User: What is the target, and where does the binder sit on it?

Advisor: It is a winged helix DNA-binding domain-containing protein from Burkholderiaceae. The modelled site is mostly helical, with adjoining loops and a little strand.

User: The target sequence is: MEQGPSFPKLDDIERKLLNSIAEASLDGKPFLISDVIFANSIGSPATLSRRLTNLVNKELIVYSSDGDNRKKFLELTPKSKKYFAKLDELINAASAKKTR

The starting antibody Fv is: VH: EVHLVESGGALVKPGGSLKLSCAASGFTFSSYAMSWVRQTPDKRLEWVATIFADGITTYYPDSVKGQFTISRDNAKNTLYLQMSSLKSEDTAMYYCSIYISDEKEYWGQGTSVTVSS VL: DVLMTQTPLSLPVSLGDQASISCKSSQSVEDSDGKSYLEWYLQKPGQSPKLLVYKASNRASGVPDRFSGSGSGTDFTLKISRVEAEDLGTYYCFQTLLSPPAFGGGTKLEIK

This is the structural model for those sequences.
């Protein structure tokens, strides 16, 4: 693994949350907190809210509003999109080695 | 500097309603979940509500579910607790609290609610 | 619901003594990351609670090194190596892993 610019350290729950948000994004679904919680059953309100806060502090997610500001959605930041692009690159490289 | 100030505490009769406010400053209010915690006269502490930064996702313990409603106005940097059908057991000091990071958790000074006939 | 049991309920000490406070949870508060989600707070008279320790053993910013937390899973201890007058008040443990989040009943640290 190349030593690059600092990637934020994630605990197991933070990683699960970030992956769930990314998967919902790929499925074209709204990024509501309730959708992530319902699908994953990730602990108490304190655990979930603190882990989401940590992802915000690490600049990996943001809250955004719909056009009339009635609902807020979770969005991946450019930083987290770069993270998933790097992860996909490593997975593809590992798969190519297996095929050869 | 994180600063939380609760207000709206009062003496109310049983069955009454009351809305508490928590004015917040010193951080990006719209990015953080917030909670209400109460301290009864016997000094026990009880978590009573959390609202996530989305302003929609809320949680309550069974003891107050259906009785309390947490809400927020991100434009005013204000957290609220609407209390209804108040009982003597709801007599407490009510604090708002926030988790910013593991080392930075803050509580306001509290506002006092007394439910008595 | 998770029951958090603190002992003793009252702890009389002399200044300069070591103090030790126990907190037990009815269920493990250790998550899959191997960390126990247990906090300690001090509430001085007339004040709101202030964070002392997070994740069982980490001191919060500005907390003196005479405070140390230990334990994992269900059994936790807060120690004060040399009690000072400013340490007097009520200590609470608080678990954040399981729903609902829950406080212990408190331990009042007071002068003999």

How should I read the results?

Advisor: All structures and binding outcomes here are computed estimates, with no measurement behind them. Numbering runs sequentially along each chain, without an antibody scheme. Each design is built from, and compared with, the best so far, called the working design.

User: What happens with heavy F52P and heavy Y99L?

Advisor: The design ranks far worse. Heavy F52 normally rests against target I33, P45, L48, S49 and L52, while heavy Y99 lies against target R50 and T53 and hydrogen-bonds to N54. Losing both rings plausibly removes much of the packing, but the variant cannot be placed reliably.

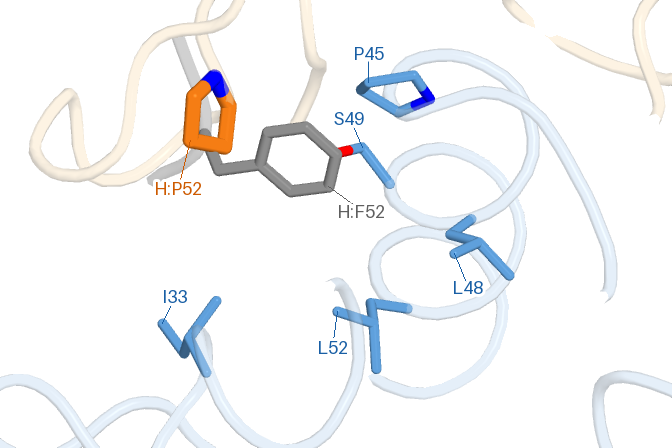
Heavy F52P near target I33, P45, L48, S49 and L52, with the old side chain gray, the new one orange and target residues blue. Each close-up shows one of several predicted models, with close polar atoms joined by dashes; the text goes by what most predictions agree on, which may be fewer bonds.

User: And heavy A53N with light L98H?

Advisor: The predicted effect is negative. Heavy A53 touches target Y63, and light L98 only grazes target S44. Asparagine may suit that aromatic neighbor less well, though the new binding geometry is too uncertain to tell. The start remains the working design.

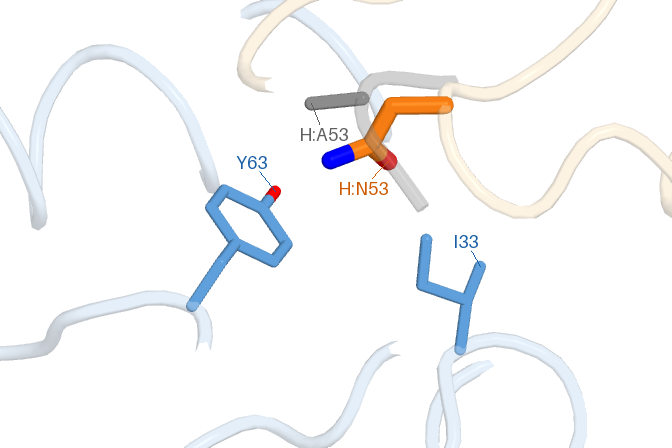
Heavy A53N beside target I33 and Y63.

User: What about heavy S31D and light D33S?

Advisor: These swaps are predicted to stabilize the complex, and both are kept. Light D33 forms a salt bridge with target R51 but sits near the negative target D11. Serine lies against target D12 instead and probably eases the repulsion. Target R51 also loses its bonds to light D31 and Y37, while gaining a hydrogen bond from heavy Y99. Heavy position 31 only brushes target Y63 before and after, though its share of the gain is unknown.

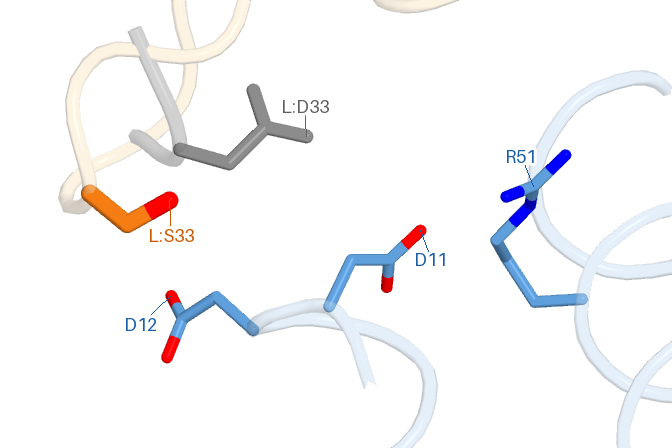
Light D33S with target D11, D12 and R51.

User: How do heavy Y99W and light E39R fare?

Advisor: This design is expected to be a much weaker binder. Heavy Y99 hydrogen-bonds to target R51 and N54, and light E39 pairs with target R50. No dependable arrangement emerges for the variant, but tryptophan is bulkier and lacks the hydroxyl, and arginine would probably repel target R50.

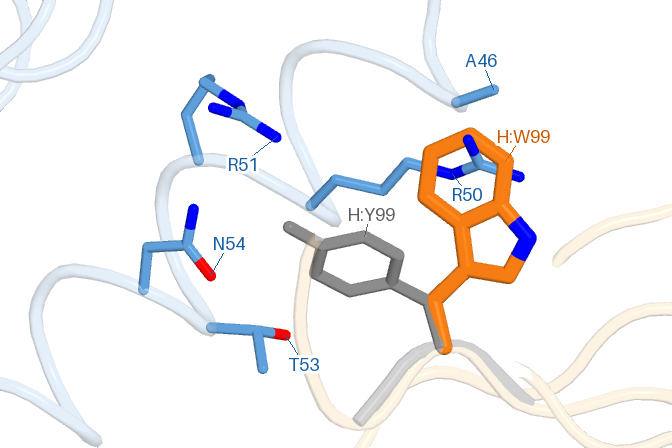
Heavy Y99W, overlaid on the earlier design's pose, with target A46, R50, R51, T53 and N54.

User: What do heavy D54N and light L98A do?

Advisor: They are predicted to destabilize the complex. Heavy position 54 still rests on target I33, and light position 98 still skims target S44, so the contacts do not explain the decline.

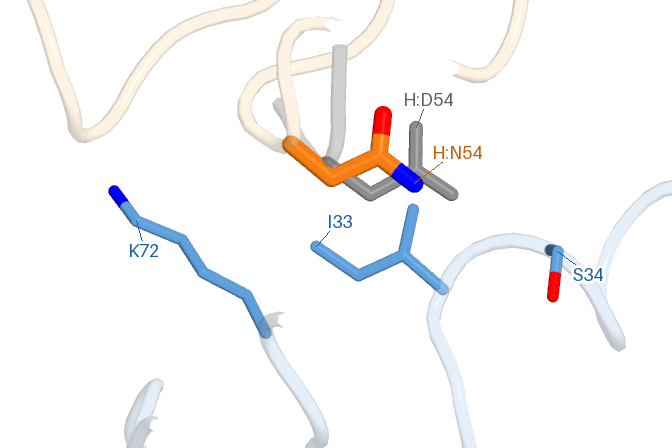
Heavy D54N near target I33, S34 and K72.

User: And light K35T with light T96S?

Advisor: The predicted effect is positive, and this becomes the working design. Light S96 keeps the backbone hydrogen bond to target S44 but gives up threonine's contact with target A46. Neither residue at light position 35 holds a lasting contact, and heavy D102 now approaches the like-charged target E14. None of this clearly explains the gain or assigns it to either swap.

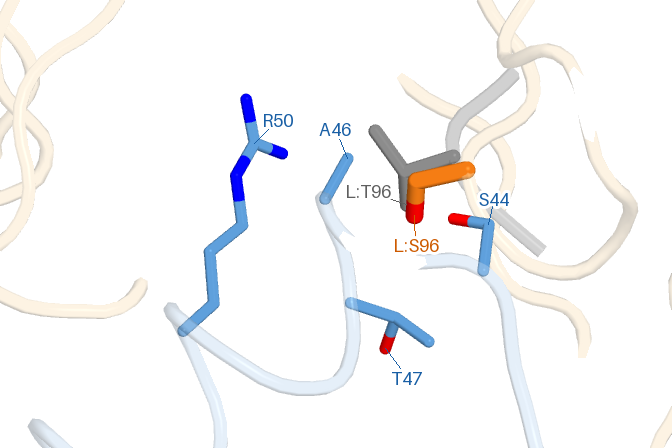
Light T96S with target S44, A46, T47 and R50.

User: What comes of light S96Y and light L98M?

Advisor: The design ranks far worse. Light Y96 presses against target R50, and its backbone bond shifts from target S44 to T47. Light M98, like leucine, hardly reaches target S44. Target R51 loses both its hydrogen bond to heavy Y99 and a salt bridge to heavy D102, suggesting that the large ring disturbs the neighboring polar network.

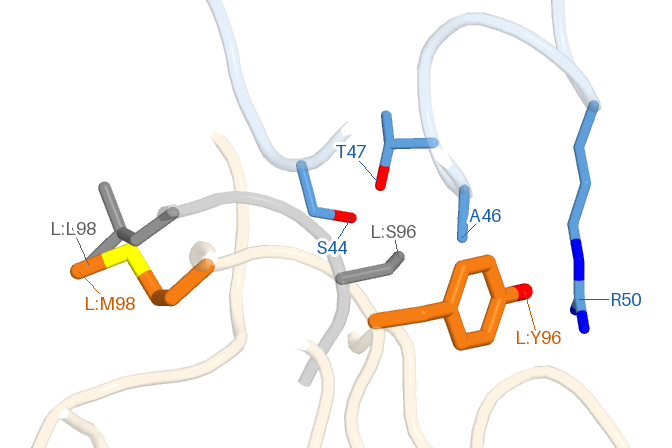
Light S96Y and L98M beside target S44, A46, T47 and R50.

User: How about heavy Y99L with light L97F?

Advisor: The predicted effect is strongly negative. Heavy L99 still meets target R50 but loses tyrosine's packing on target T53 and N54 and its hydrogen bonds to R51 and N54. Light F97 preserves the backbone bond to target S44 and adds contact with target I13 and I42. That extra packing apparently cannot replace what the tyrosine supplies.

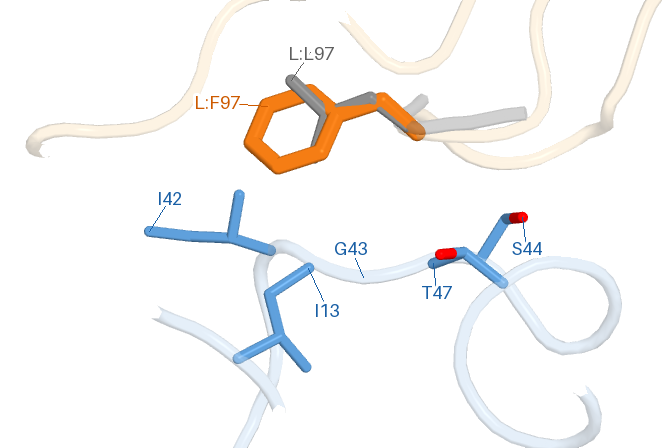
Light L97F among target I13, I42, G43, S44 and T47.

User: What if the swaps are light D31T and light Y37K?

Advisor: A much weaker binder is expected. In the working design, light D31 touches target D12 despite their like charges, and light Y37 lies against target I13 and R51. Lysine would replace that ring with a positive charge beside an arginine. This is a possible cause only, since the variant has no trustworthy placement.

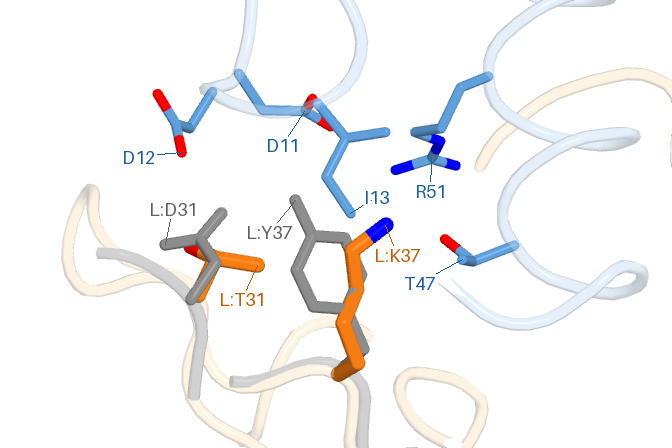
Light Y37K and D31T, overlaid on the earlier design's pose, with target D11, D12, I13, T47 and R51.

User: And light L97Q with light L98Y?

Advisor: That pair ranks worse. Light L97 makes a backbone-to-backbone hydrogen bond with target S44, whereas glutamine only brushes target I13, S44 and T47. Light Y98 stays as marginal as leucine. Since phenylalanine at light position 97 also keeps the bond, a hydrophobic side chain may help position this backbone.

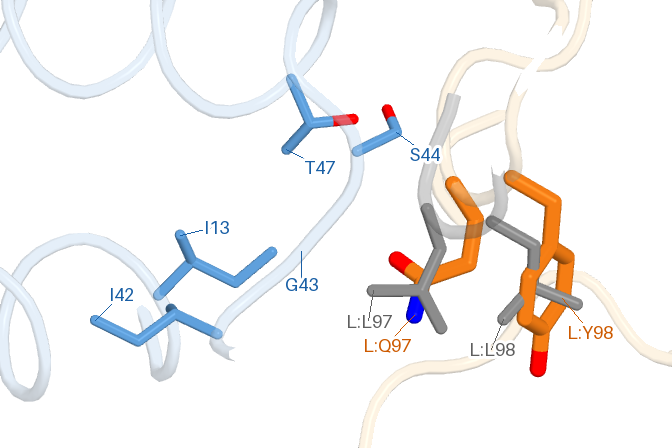
Light L97Q and L98Y near target I13, I42, G43, S44 and T47.

User: What is the effect of light D31H and light P101M?

Advisor: They are predicted to destabilize the complex. Histidine removes the like-charge pairing with target D12 and touches both D12 and I13. Light S33 replaces light S32 in hydrogen-bonding to target D12, and light S96 gains a backbone bond to target T47. Methionine meets target A46, as proline does. These contacts offer no clear cause, though losing proline's rigidity might matter.

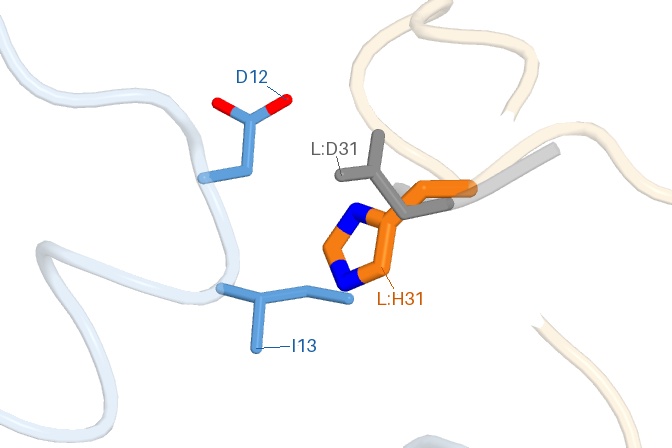
Light D31H beside target D12 and I13.

User: How do heavy Y32D and light Y37F turn out?

Advisor: The design is expected to be a weaker binder. Heavy Y32 rests on target T53, which aspartate scarcely reaches. Light F37 retains the packing on target I13 and R51. Elsewhere, light E39 loses its salt bridge to target R50. The losses seem to outweigh new contacts from heavy D31 to target T53, V56 and Y63.

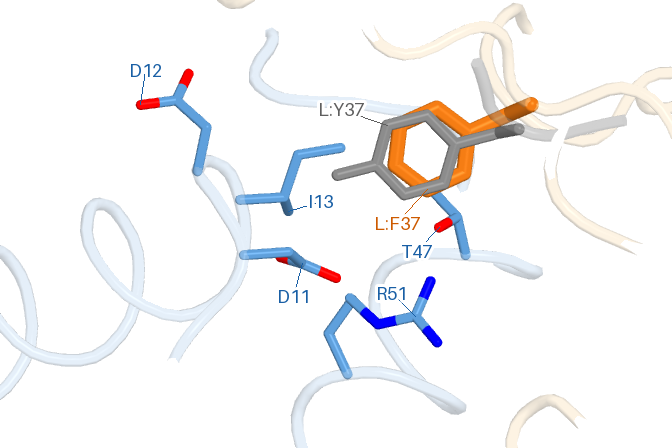
Light Y37F with target D11, D12, I13, T47 and R51.

User: What about heavy Y99D and heavy D102S?

Advisor: They are predicted to destabilize the complex greatly. Heavy D99 gains a salt bridge to target R50 but loses tyrosine's contacts with target R51, T53 and N54. Heavy S102 only grazes target N54, shedding both the repulsion from target E14 and the salt bridge to R51. Heavy S30 and D31 pick up bonds to target K72, which apparently cannot offset the losses around target R51.

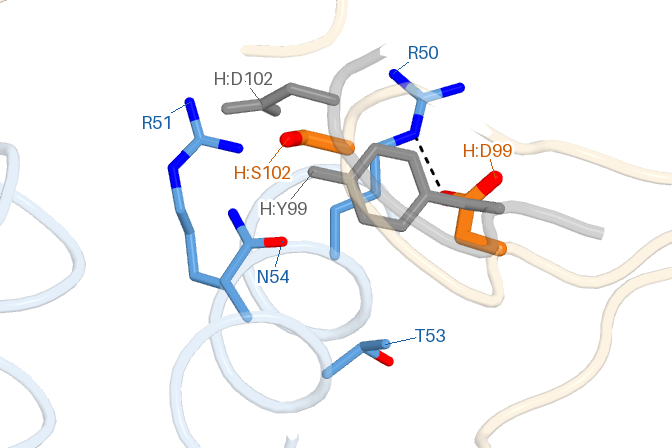
Heavy Y99D and D102S near target R50, R51, T53 and N54.

User: And heavy F52R with light D31E?

Advisor: This ranks far worse. Heavy F52 covers target I33, I37, P45, S49 and L52, while arginine keeps only I33, probably because a charged group suits this largely hydrophobic patch poorly. Light E31 reaches target I13 and forms a salt bridge with K16, but remains near the negative D12. Heavy T57 also loses contact with target I33, and light S32 loses its bond to target D12.

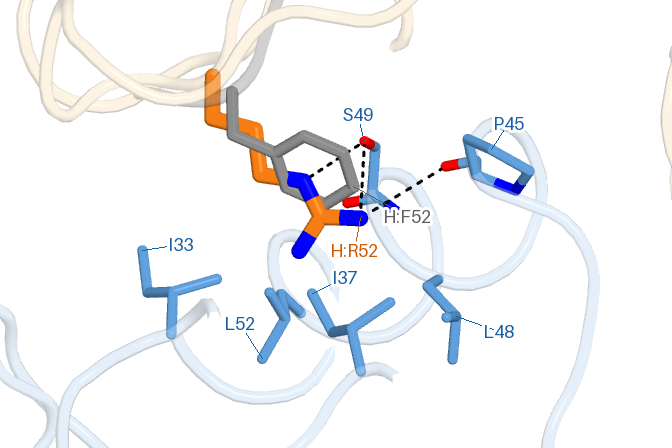
Heavy F52R with target I33, I37, P45, L48, S49 and L52.

User: What happens with heavy A53V and heavy E103T?

Advisor: A stronger binder is expected, and both swaps carry forward. Heavy V53 keeps alanine's contact with target Y63 and extends to target K71, which gains a hydrogen bond from heavy S30. Heavy position 103 has no persistent contact either way. Fuller packing by valine is a reasonable explanation, but the two swaps are not separated.

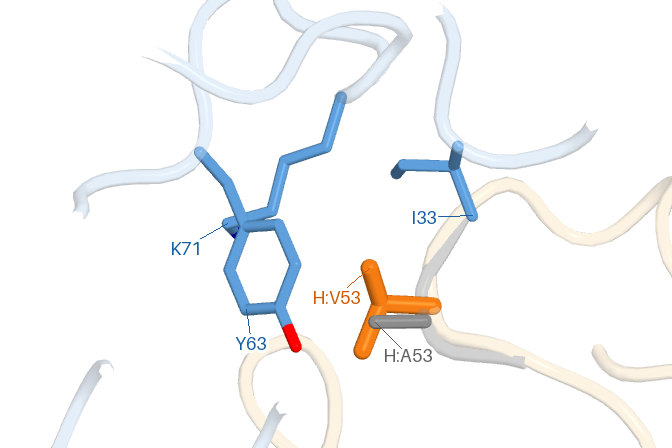
Heavy A53V beside target I33, Y63 and K71.

User: Which design is best overall?

Advisor: The one combining heavy S31D, A53V and E103T with light D33S, K35T and T96S. It ranks far better than the start, and its interface is predicted with confidence.

Its sequence is: VH: EVHLVESGGALVKPGGSLKLSCAASGFTFSDYAMSWVRQTPDKRLEWVATIFVDGITTYYPDSVKGQFTISRDNAKNTLYLQMSSLKSEDTAMYYCSIYISDTKEYWGQGTSVTVSS VL: DVLMTQTPLSLPVSLGDQASISCKSSQSVEDSSGTSYLEWYLQKPGQSPKLLVYKASNRASGVPDRFSGSGSGTDFTLKISRVEAEDLGTYYCFQSLLSPPAFGGGTKLEIK

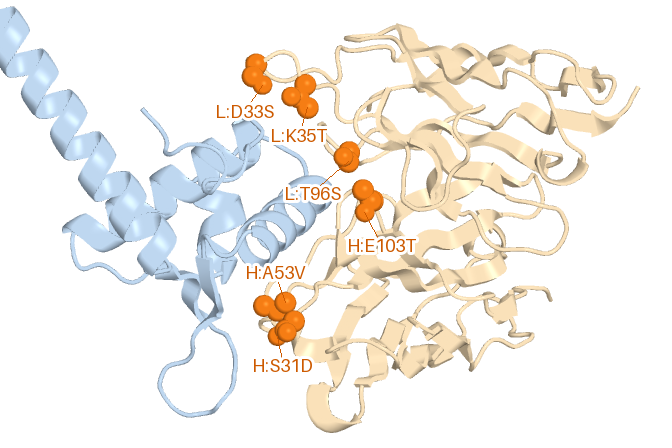
The whole final complex, with the target pale blue, the binder pale orange and side chains that differ from the start as orange spheres.

User: So what does this target want from a binder?

Advisor: Because the swaps come in pairs, single-position preferences are inferences. The predictions favor phenylalanine at heavy 52, against target I33, S49 and L52, and tyrosine at heavy 99, which combines packing with hydrogen bonds to target R51 and N54. Every design replacing either ranks far worse. Rings also seem useful at heavy Y32 and light Y37.

For charge, they favor acidic partners for the target's arginines: light E39 and heavy E105 for R50, and heavy D102 for R51. Near target D11 and D12, they lean toward neutral serine at light 33. Around target S44, they favor a small residue at light 96 and leucine at light 97, both bonding through the backbone, with light P101 against target A46. Valine at heavy 53 suits the surface at target Y63 and K71.

The predictions argue against trading interface rings for charged side chains, placing positive charge at light 37 or 39, and crowding light 96. Added contacts do not appear to pay when they cost the network around target R50, R51 and N54.